Redesigning a minibinder against an Asp/Glu/hydantoin racemase

Our target was an Asp/Glu/hydantoin racemase from Hyphomicrobiales.

Target sequence: MAKAAVEHGHRIGVLATLSTTLVPTVDLLRRQACDAGKDVAIDHELIEGAFQLLAGGDIEAHDAQIRQVLEELSQKVDVVVLAQASMARAVSGTAHRVPVLTSPVLGVENVKRRLEQR

Starting binder sequence: SRFLMKEVNKEYKKLLKEYKKLQKLAKKQGLEREIDEVRVAVNMVKDDVITVTLFSKNSKDKKAVIDLQKLVLNTIEKIIKLIKEIIKILQ

Predicted starting complex, target first:
């Protein structure tokens, strides 16, 4: 069972390859922080060009860009959230400085938790 | 694989069906705002399905295609399970 991102610490990194997934992921994390009564710092990065590489079939270049940004970001945060499940392949099977989570599952889990508490 | 891509599309349609059930139930109880993050998640999954569809067409690396298809399928299945649990809470 995945933990809420805010349970991993106060500094949260967000990675996305699409601007349309970045904003909703940041909004999700702010809502999780509000639900938990926590003040958090969100450091987010849009990895421009990576989506086009993947869509065009160059998964190795896509993955390499994600890994580079993740390594840099992981030095500054307590947890990283990936805005798309498709990004998870880039980080699968490698050790990371911090936990790495994915956005869509977290959002639905948060709704479940809020409704259970009613 | 073409078989696994069919399963991704099938499970995505199931997710949309379960989400419509949840929308109806939430509307009857005045909870549309409380489930808005489910709508957001469904839209993100739509983006992942589009992504894996394009990658499946354009990639020569069949193992990477299968790996990505499995990741997206697993995400869809997890979300379906969670939506069903939320529906039970609201019933």
């Amino acid at each position: 069972m995945a933990k809420a991102a805010v349970e991993h610490g106060h500094r949260i990194g967000v990675l996305a390859t699409l601007s349309t997934t970045l904003v909703p992921t940041v909004d999700l994390l702010r809502r999780q922080a509000c639900d938990a009564g926590k003040d958090v710092a969100i450091d987010h990065e849009l990895i421009e060009g990576a989506f086009q590489l993947l869509a065009g079939g160059d998964i190795e270049a896509h993955d390499a860009q994600i890994r580079q940004v993740l390594e840099e970001l992981s030095q500054k945060v307590d947890v990283v959230v990936l805005a798309q499940a498709s990004m998870a392949r880039a980080v699968s099977g490698t050790a990371h400085r911090v936990p790495v989570l994915t956005s869509p599952v977290l959002g639905v889990e948060n709704v479940k938790r809020r409704l259970e508490q009613r | 694989s073409r078989f696994l891509m069919k399963e991704v599309n099938k499970e995505y349609k199931k997710l949309l069906k379960e989400y419509k059930k949840l929308q109806k139930l939430a509307k009857k109880q005045g909870l549309e705002r409380e489930i808005d993050e489910v709508r957001v998640a469904v839209n993100m999954v739509k983006d992942d399905v589009i992504t894996v569809t394009l990658f499946s067409k354009n990639s020569k690396d069949k193992k990477a295609v299968i790996d990505l298809q499995k990741l997206v399928l697993n995400t869809i299945e997890k979300i379906i399970k969670l939506i069903k649990e939320i529906i039970k809470i609201l019933q």

Every structure here was predicted by computer, and every outcome was calculated from the modelled interface rather than measured.

The first mutant carried two replacements in the binder, D48→M and I89→A, and it underperformed the starting sequence in silico. On helix 2, D48 had hydrogen-bonded to the backbone of target A85 and S86 and to the S86 side chain. Methionine merely rested against A85. On helix 3, alanine gave up most of I89's contact with target L115 and E116. Either loss could have mattered.

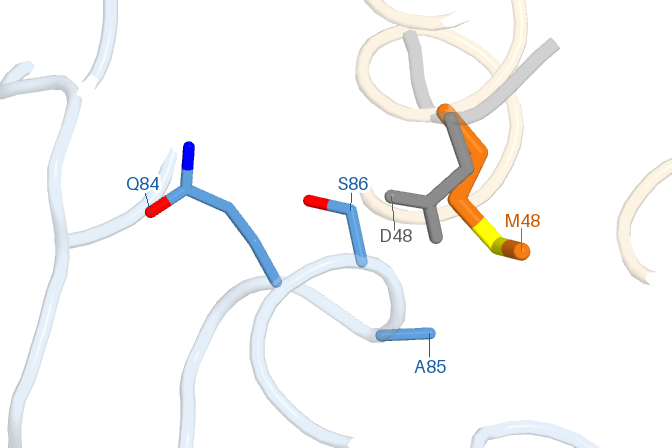
D48→M beside target Q84, A85 and S86, with the old side chain in gray, the new one in orange and target residues in blue. Throughout, dashed lines are the polar contacts of just the one model drawn; some don't hold up in repeat predictions, and the text doesn't count them.

With D48→R and T51→S, the design again underperformed the parent sequence, our best so far. Arginine made none of the aspartate's hydrogen bonds, while serine lost threonine's contact with target F51 and only grazed target L54. Backbone amides can donate hydrogen bonds to a carboxylate, which may be why this target loop suited aspartate.

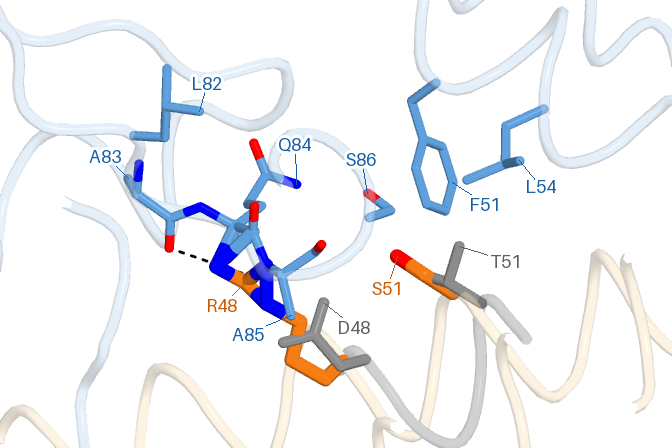
D48→R and T51→S near target F51, L54 and L82 through S86.

Next came A41→F on helix 2 and I86→V on helix 3, a pair that underperformed in silico. Alanine had touched target P104, and phenylalanine also reached M1, L28, G107 and V108. Valine kept target K112 but lost V111. The ring may have crowded the interface, or the shorter valine may have cost more than the ring added.

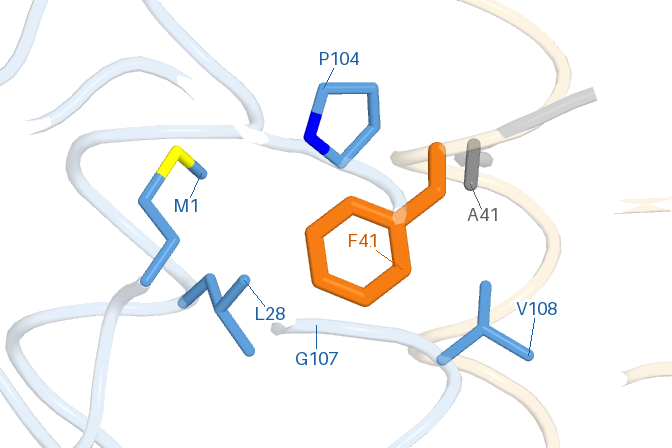
A41→F among target M1, L28, P104, G107 and V108.

The parent sequence also outperformed the mutant with E85→K and I86→Y. Tyrosine extended the isoleucine's contacts to target V108 and L115 and added backbone hydrogen bonds. However, E85 had formed a salt bridge with target K112, and lysine found no steady partner. Reversing that charge plausibly outweighed any benefit from tyrosine.

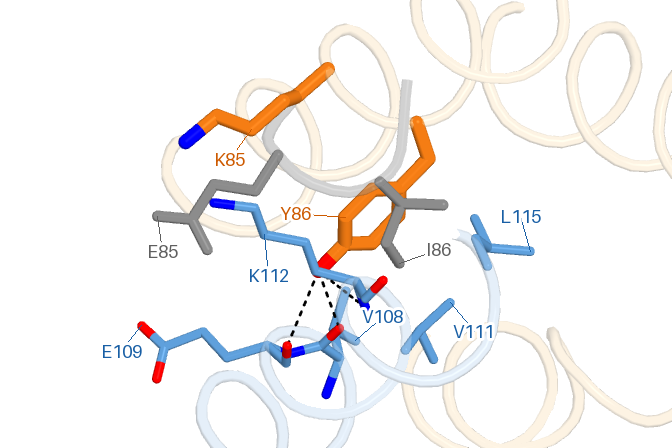
E85→K and I86→Y facing target V108, E109, V111, K112 and L115.

Combining L54→F on helix 2 with A64→L on helix 3 gave a mutant that underperformed in silico. Binder L54 had touched target A55, and A64 had touched target I59. Neither larger side chain held a contact, and the binder shifted, suggesting limited room at this end of the interface.

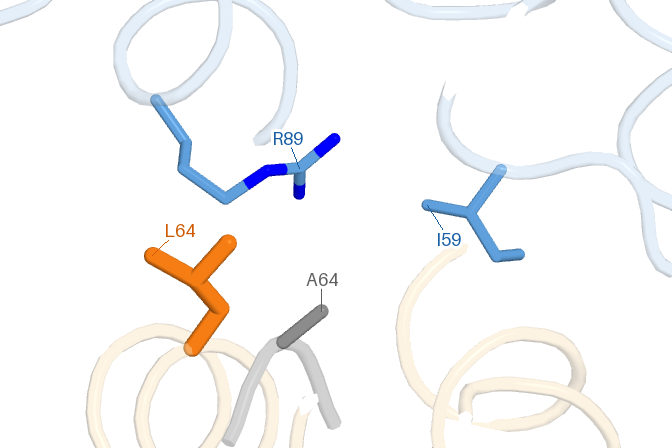
A64→L with target I59 and R89.

D36→E on helix 2, together with I86→M, outperformed the parent sequence in silico. D36 had lacked a steady partner, whereas glutamate, one carbon longer, lay against target L28 and formed a salt bridge with R31. Flexible methionine kept target V111 and K112 and added L115. Nearby, binder R33 paired with target D35, although binder E37 lost its salt bridge to target R114. Extra reach may have helped at either position, and this mutant became the parent sequence.

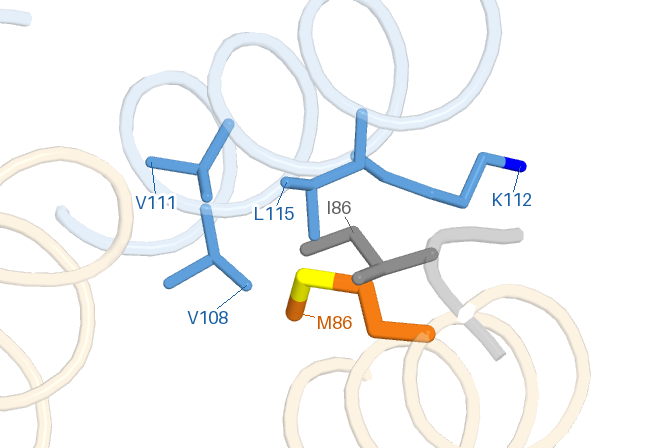
I86→M against target V108, V111, K112 and L115.

Against that new parent sequence, V40→E with L54→R underperformed. On helix 2, V40 had covered target P24 and L28, and glutamate retained only L28. Arginine touched target A55 just as leucine had. Putting a charge on a nonpolar patch was one likely cost.

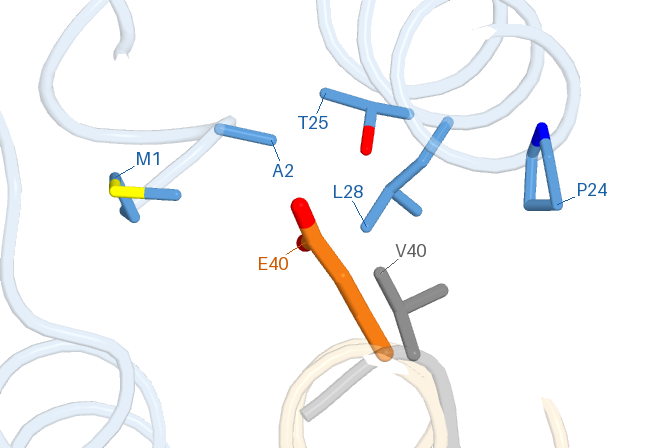
V40→E near target P24, T25 and L28.

The mutant with E36→L and E37→I underperformed by a wide margin in silico. Leucine still lay against target L28 and R31 but could not form the salt bridge. Isoleucine touched target L28 and V111, without E37's hydrogen bonds to the backbone of M1 and A2. Nonpolar contact apparently could not stand in for these polar interactions.

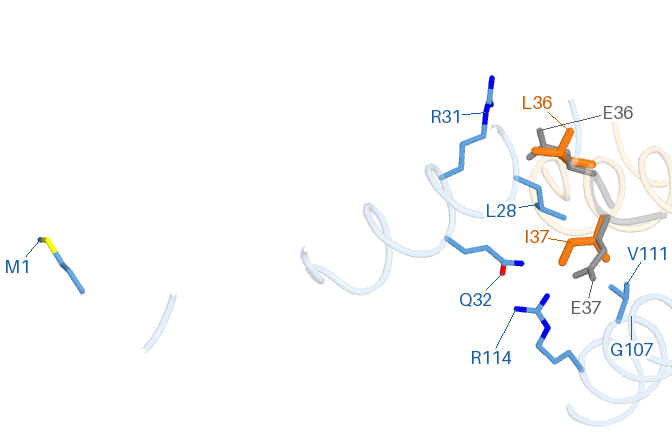
E36→L and E37→I with target M1, L28, R31, Q32 and V111.

I35→R and A41→D together also underperformed severely. I35 had contacted target V111, and A41 had sat at the edge of target P104 and V108. The mutant could not be placed reliably on the target, so its contacts were unknown. Introducing charges against a hydrophobic surface was a plausible cause.

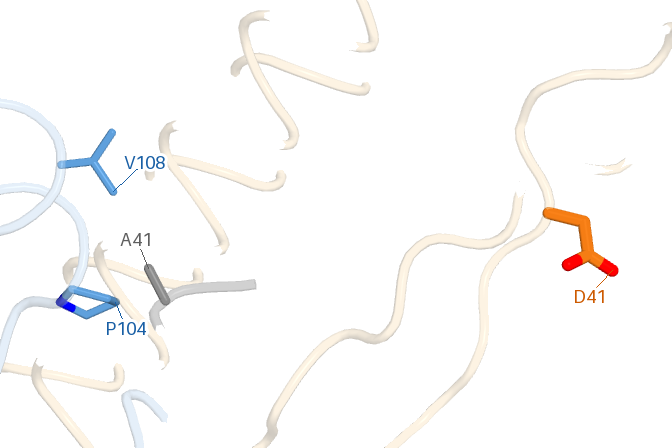
A41→D laid onto the parent sequence's pose, beside target P104 and V108.

The parent sequence far outperformed the combination of D48→I and E85→Q in silico. Isoleucine stayed beside target A85 but lost the hydrogen bonds to that loop. Glutamine held target K112 through a hydrogen bond in place of the salt bridge. Both sites had lost a carboxylate, and both may have contributed.

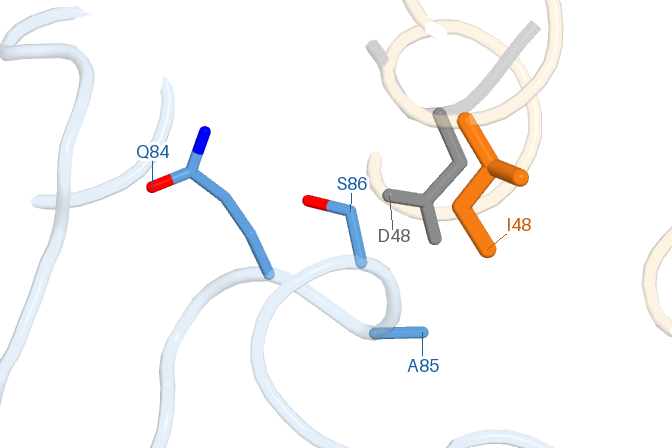
D48→I at target Q84, A85 and S86.

Then came V40→I and, on helix 3, L82→I, which underperformed in silico. The neighbors stayed the same: target P24 and L28 for position 40, and target V108, E109 and K112 for position 82. These contacts did not explain the result, though elsewhere binder E36 no longer nestled against target L28 and R31.

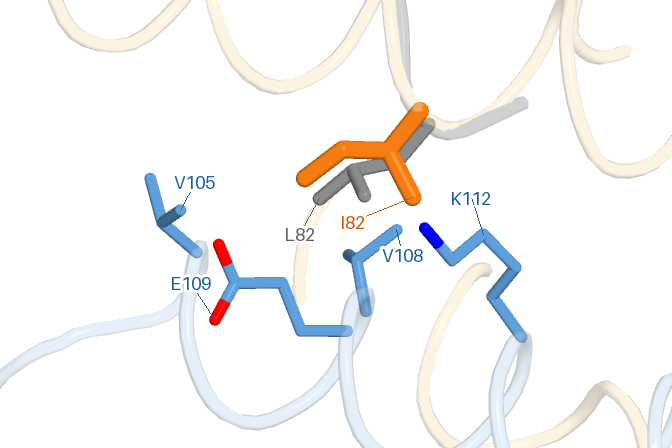
L82→I among target V105, V108, E109 and K112.

A mutant pairing E37→Y with the loop replacement S59→D greatly underperformed the parent sequence. Tyrosine kept target L28 and G107 and added V111, but lost the backbone hydrogen bonds to M1 and A2. Serine had only brushed target G57, and aspartate made no lasting contact. That left position 37 as the likelier cause, especially as the nearby salt bridge from binder R33 to target D35 also disappeared.

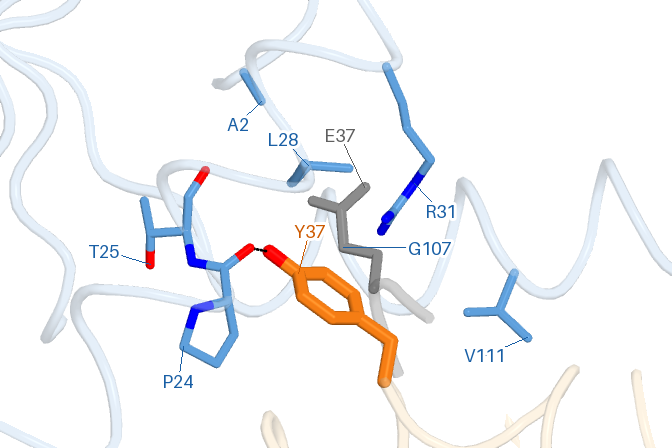
E37→Y with target A2, L28, R31, G107 and V111.

With E34→D and E36→K on helix 2, the binder underperformed in silico. Position 34 was marginal to the interface before and after. Lysine at 36 lost the salt bridge and scarcely reached target R31, as one might expect when two positive groups meet.

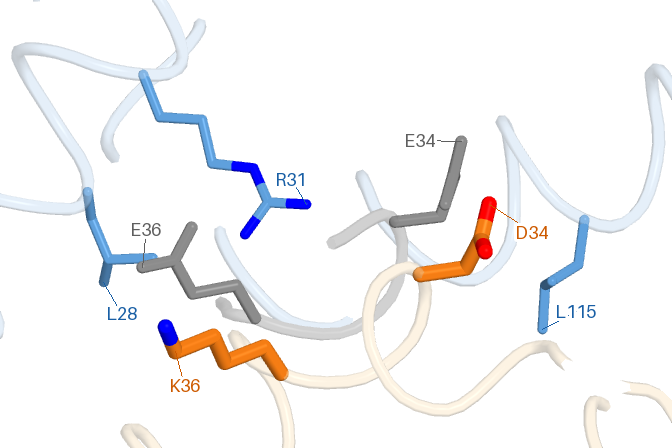
E34→D and E36→K with target L28, R31 and L115.

L31→V and E37→G, both on helix 2, underperformed heavily. L31 had leaned on target R118, and E37 had contacted target M1, A2, L28 and G107. No dependable arrangement of the complex emerged for the mutant. Glycine removes the side chain and tends to destabilize helices, and either effect could have contributed.

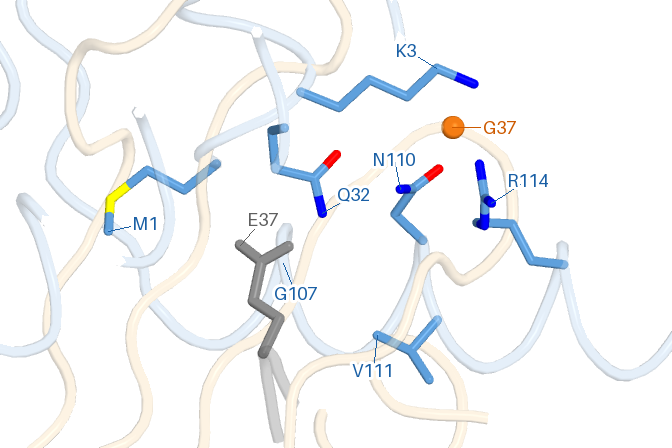
E37→G superimposed on the parent sequence's pose, near target M1, Q32, G107, V111 and R114.

The parent sequence outperformed E36→A with L54→M in silico. Methionine kept target A55 and added target F51 and L54, but alanine had little contact with target R31 and no charge to pair with it. The missing salt bridge probably counted for more than the added contacts.

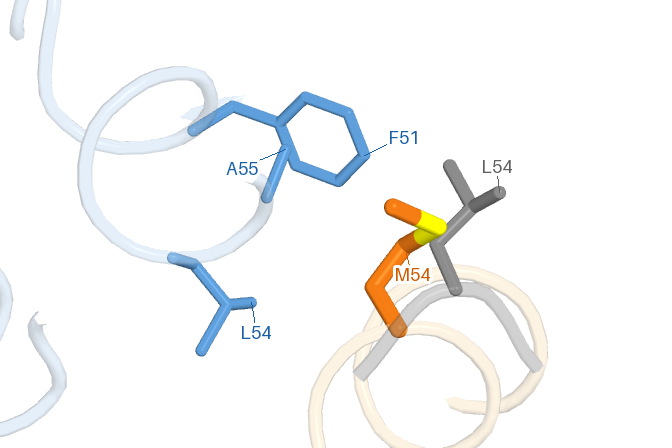
Binder L54→M beside target F51, L54 and A55.

The replacements E36→R and I89→V underperformed as well. Valine preserved the contacts with target L115 and E116, whereas arginine put a positive charge beside target R31, where glutamate had offered a negative one. Repulsion was the natural inference, consistent with the leucine, lysine and alanine mutants, which had also removed the acid.

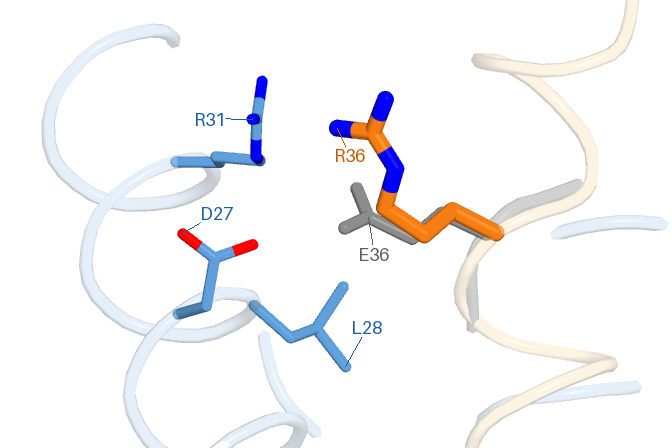
E36→R near target D27, L28 and R31.

M44→Y and L54→A, both on helix 2, outperformed the parent sequence in silico. Tyrosine retained methionine's contacts with target M1, A83 and P104 and added T21, while alanine still touched target A55. Binder I50 gained target F51, and binder D48 lost its hydrogen bonds to target S86, so those bonds were evidently dispensable here. The ring may have filled its site better, or alanine may have let the helix settle. Both replacements were carried forward.

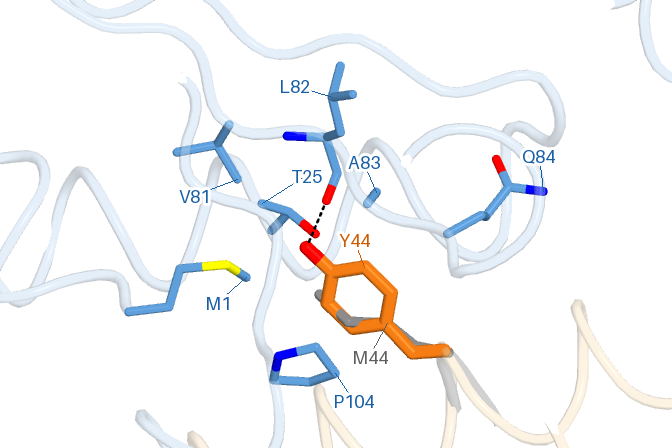
M44→Y among target M1, T25, A83, Q84 and P104.

On that background, N43→L and T51→D outperformed the parent sequence in silico, and both were kept. On helix 2, N43 had only skimmed target T20, T21 and P24, whereas leucine sat against T20 and P24. Position 51 traded target F51 and L54 for Q84 and S86, with aspartate hydrogen-bonding to both the backbone and side chain of S86. It thus took over a partner that D48 had released, although its share of the gain could not be separated from leucine's.

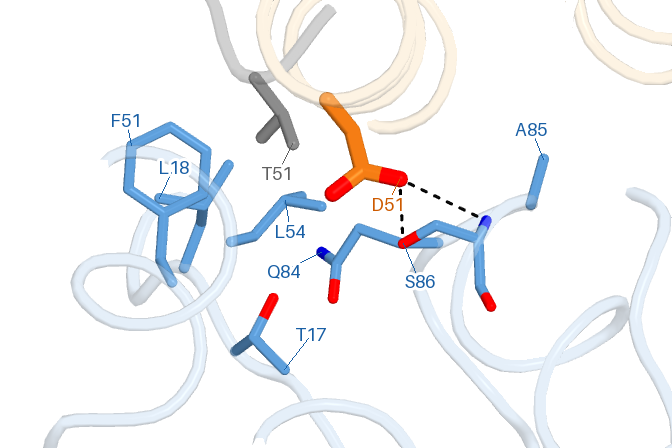
T51→D with target F51, L54, Q84, A85 and S86.

That mutant was the best overall, and it far outperformed the starting binder in silico. It carried D36→E, N43→L, M44→Y, T51→D, L54→A and I86→M.

Final binder sequence: SRFLMKEVNKEYKKLLKEYKKLQKLAKKQGLEREIEEVRVAVLYVKDDVIDVTAFSKNSKDKKAVIDLQKLVLNTIEKIIKLIKEMIKILQ

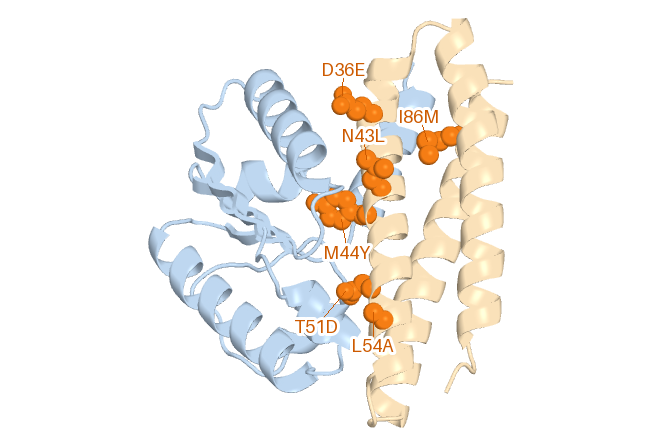
The whole final complex, with the target in pale blue, the binder in pale orange and side chains that differ from the start as orange spheres.

So what did this target want? Because replacements came in pairs, the lessons for single positions remained inferences. The predictions favored acidic binder residues at several polar sites: E36 opposite target R31, E85 opposite target K112, and D48 and D51 at the target's A85 and S86 loop. They also favored keeping E37, which ended up hydrogen-bonded to target Q32. Every mutant that replaced it underperformed by a large margin.

Around those anchors, the predictions favored nonpolar or aromatic side chains of suitable size. Binder V40 and L43 covered the patch around target P24, and Y44 lay among target M1, A83 and P104 while hydrogen-bonding to T25. Binder L82, M86 and I89 lined the target helix from V108 to E116, and small alanines sufficed at binder positions 41 and 54.

The predictions disfavored mutants with a positive charge at binder position 36 or 85, an acid at 40 or 41, a bulky ring at 41 or 54, or the loss of D48. Touching more of the target was not enough when a well-placed carboxylate was given up along the way.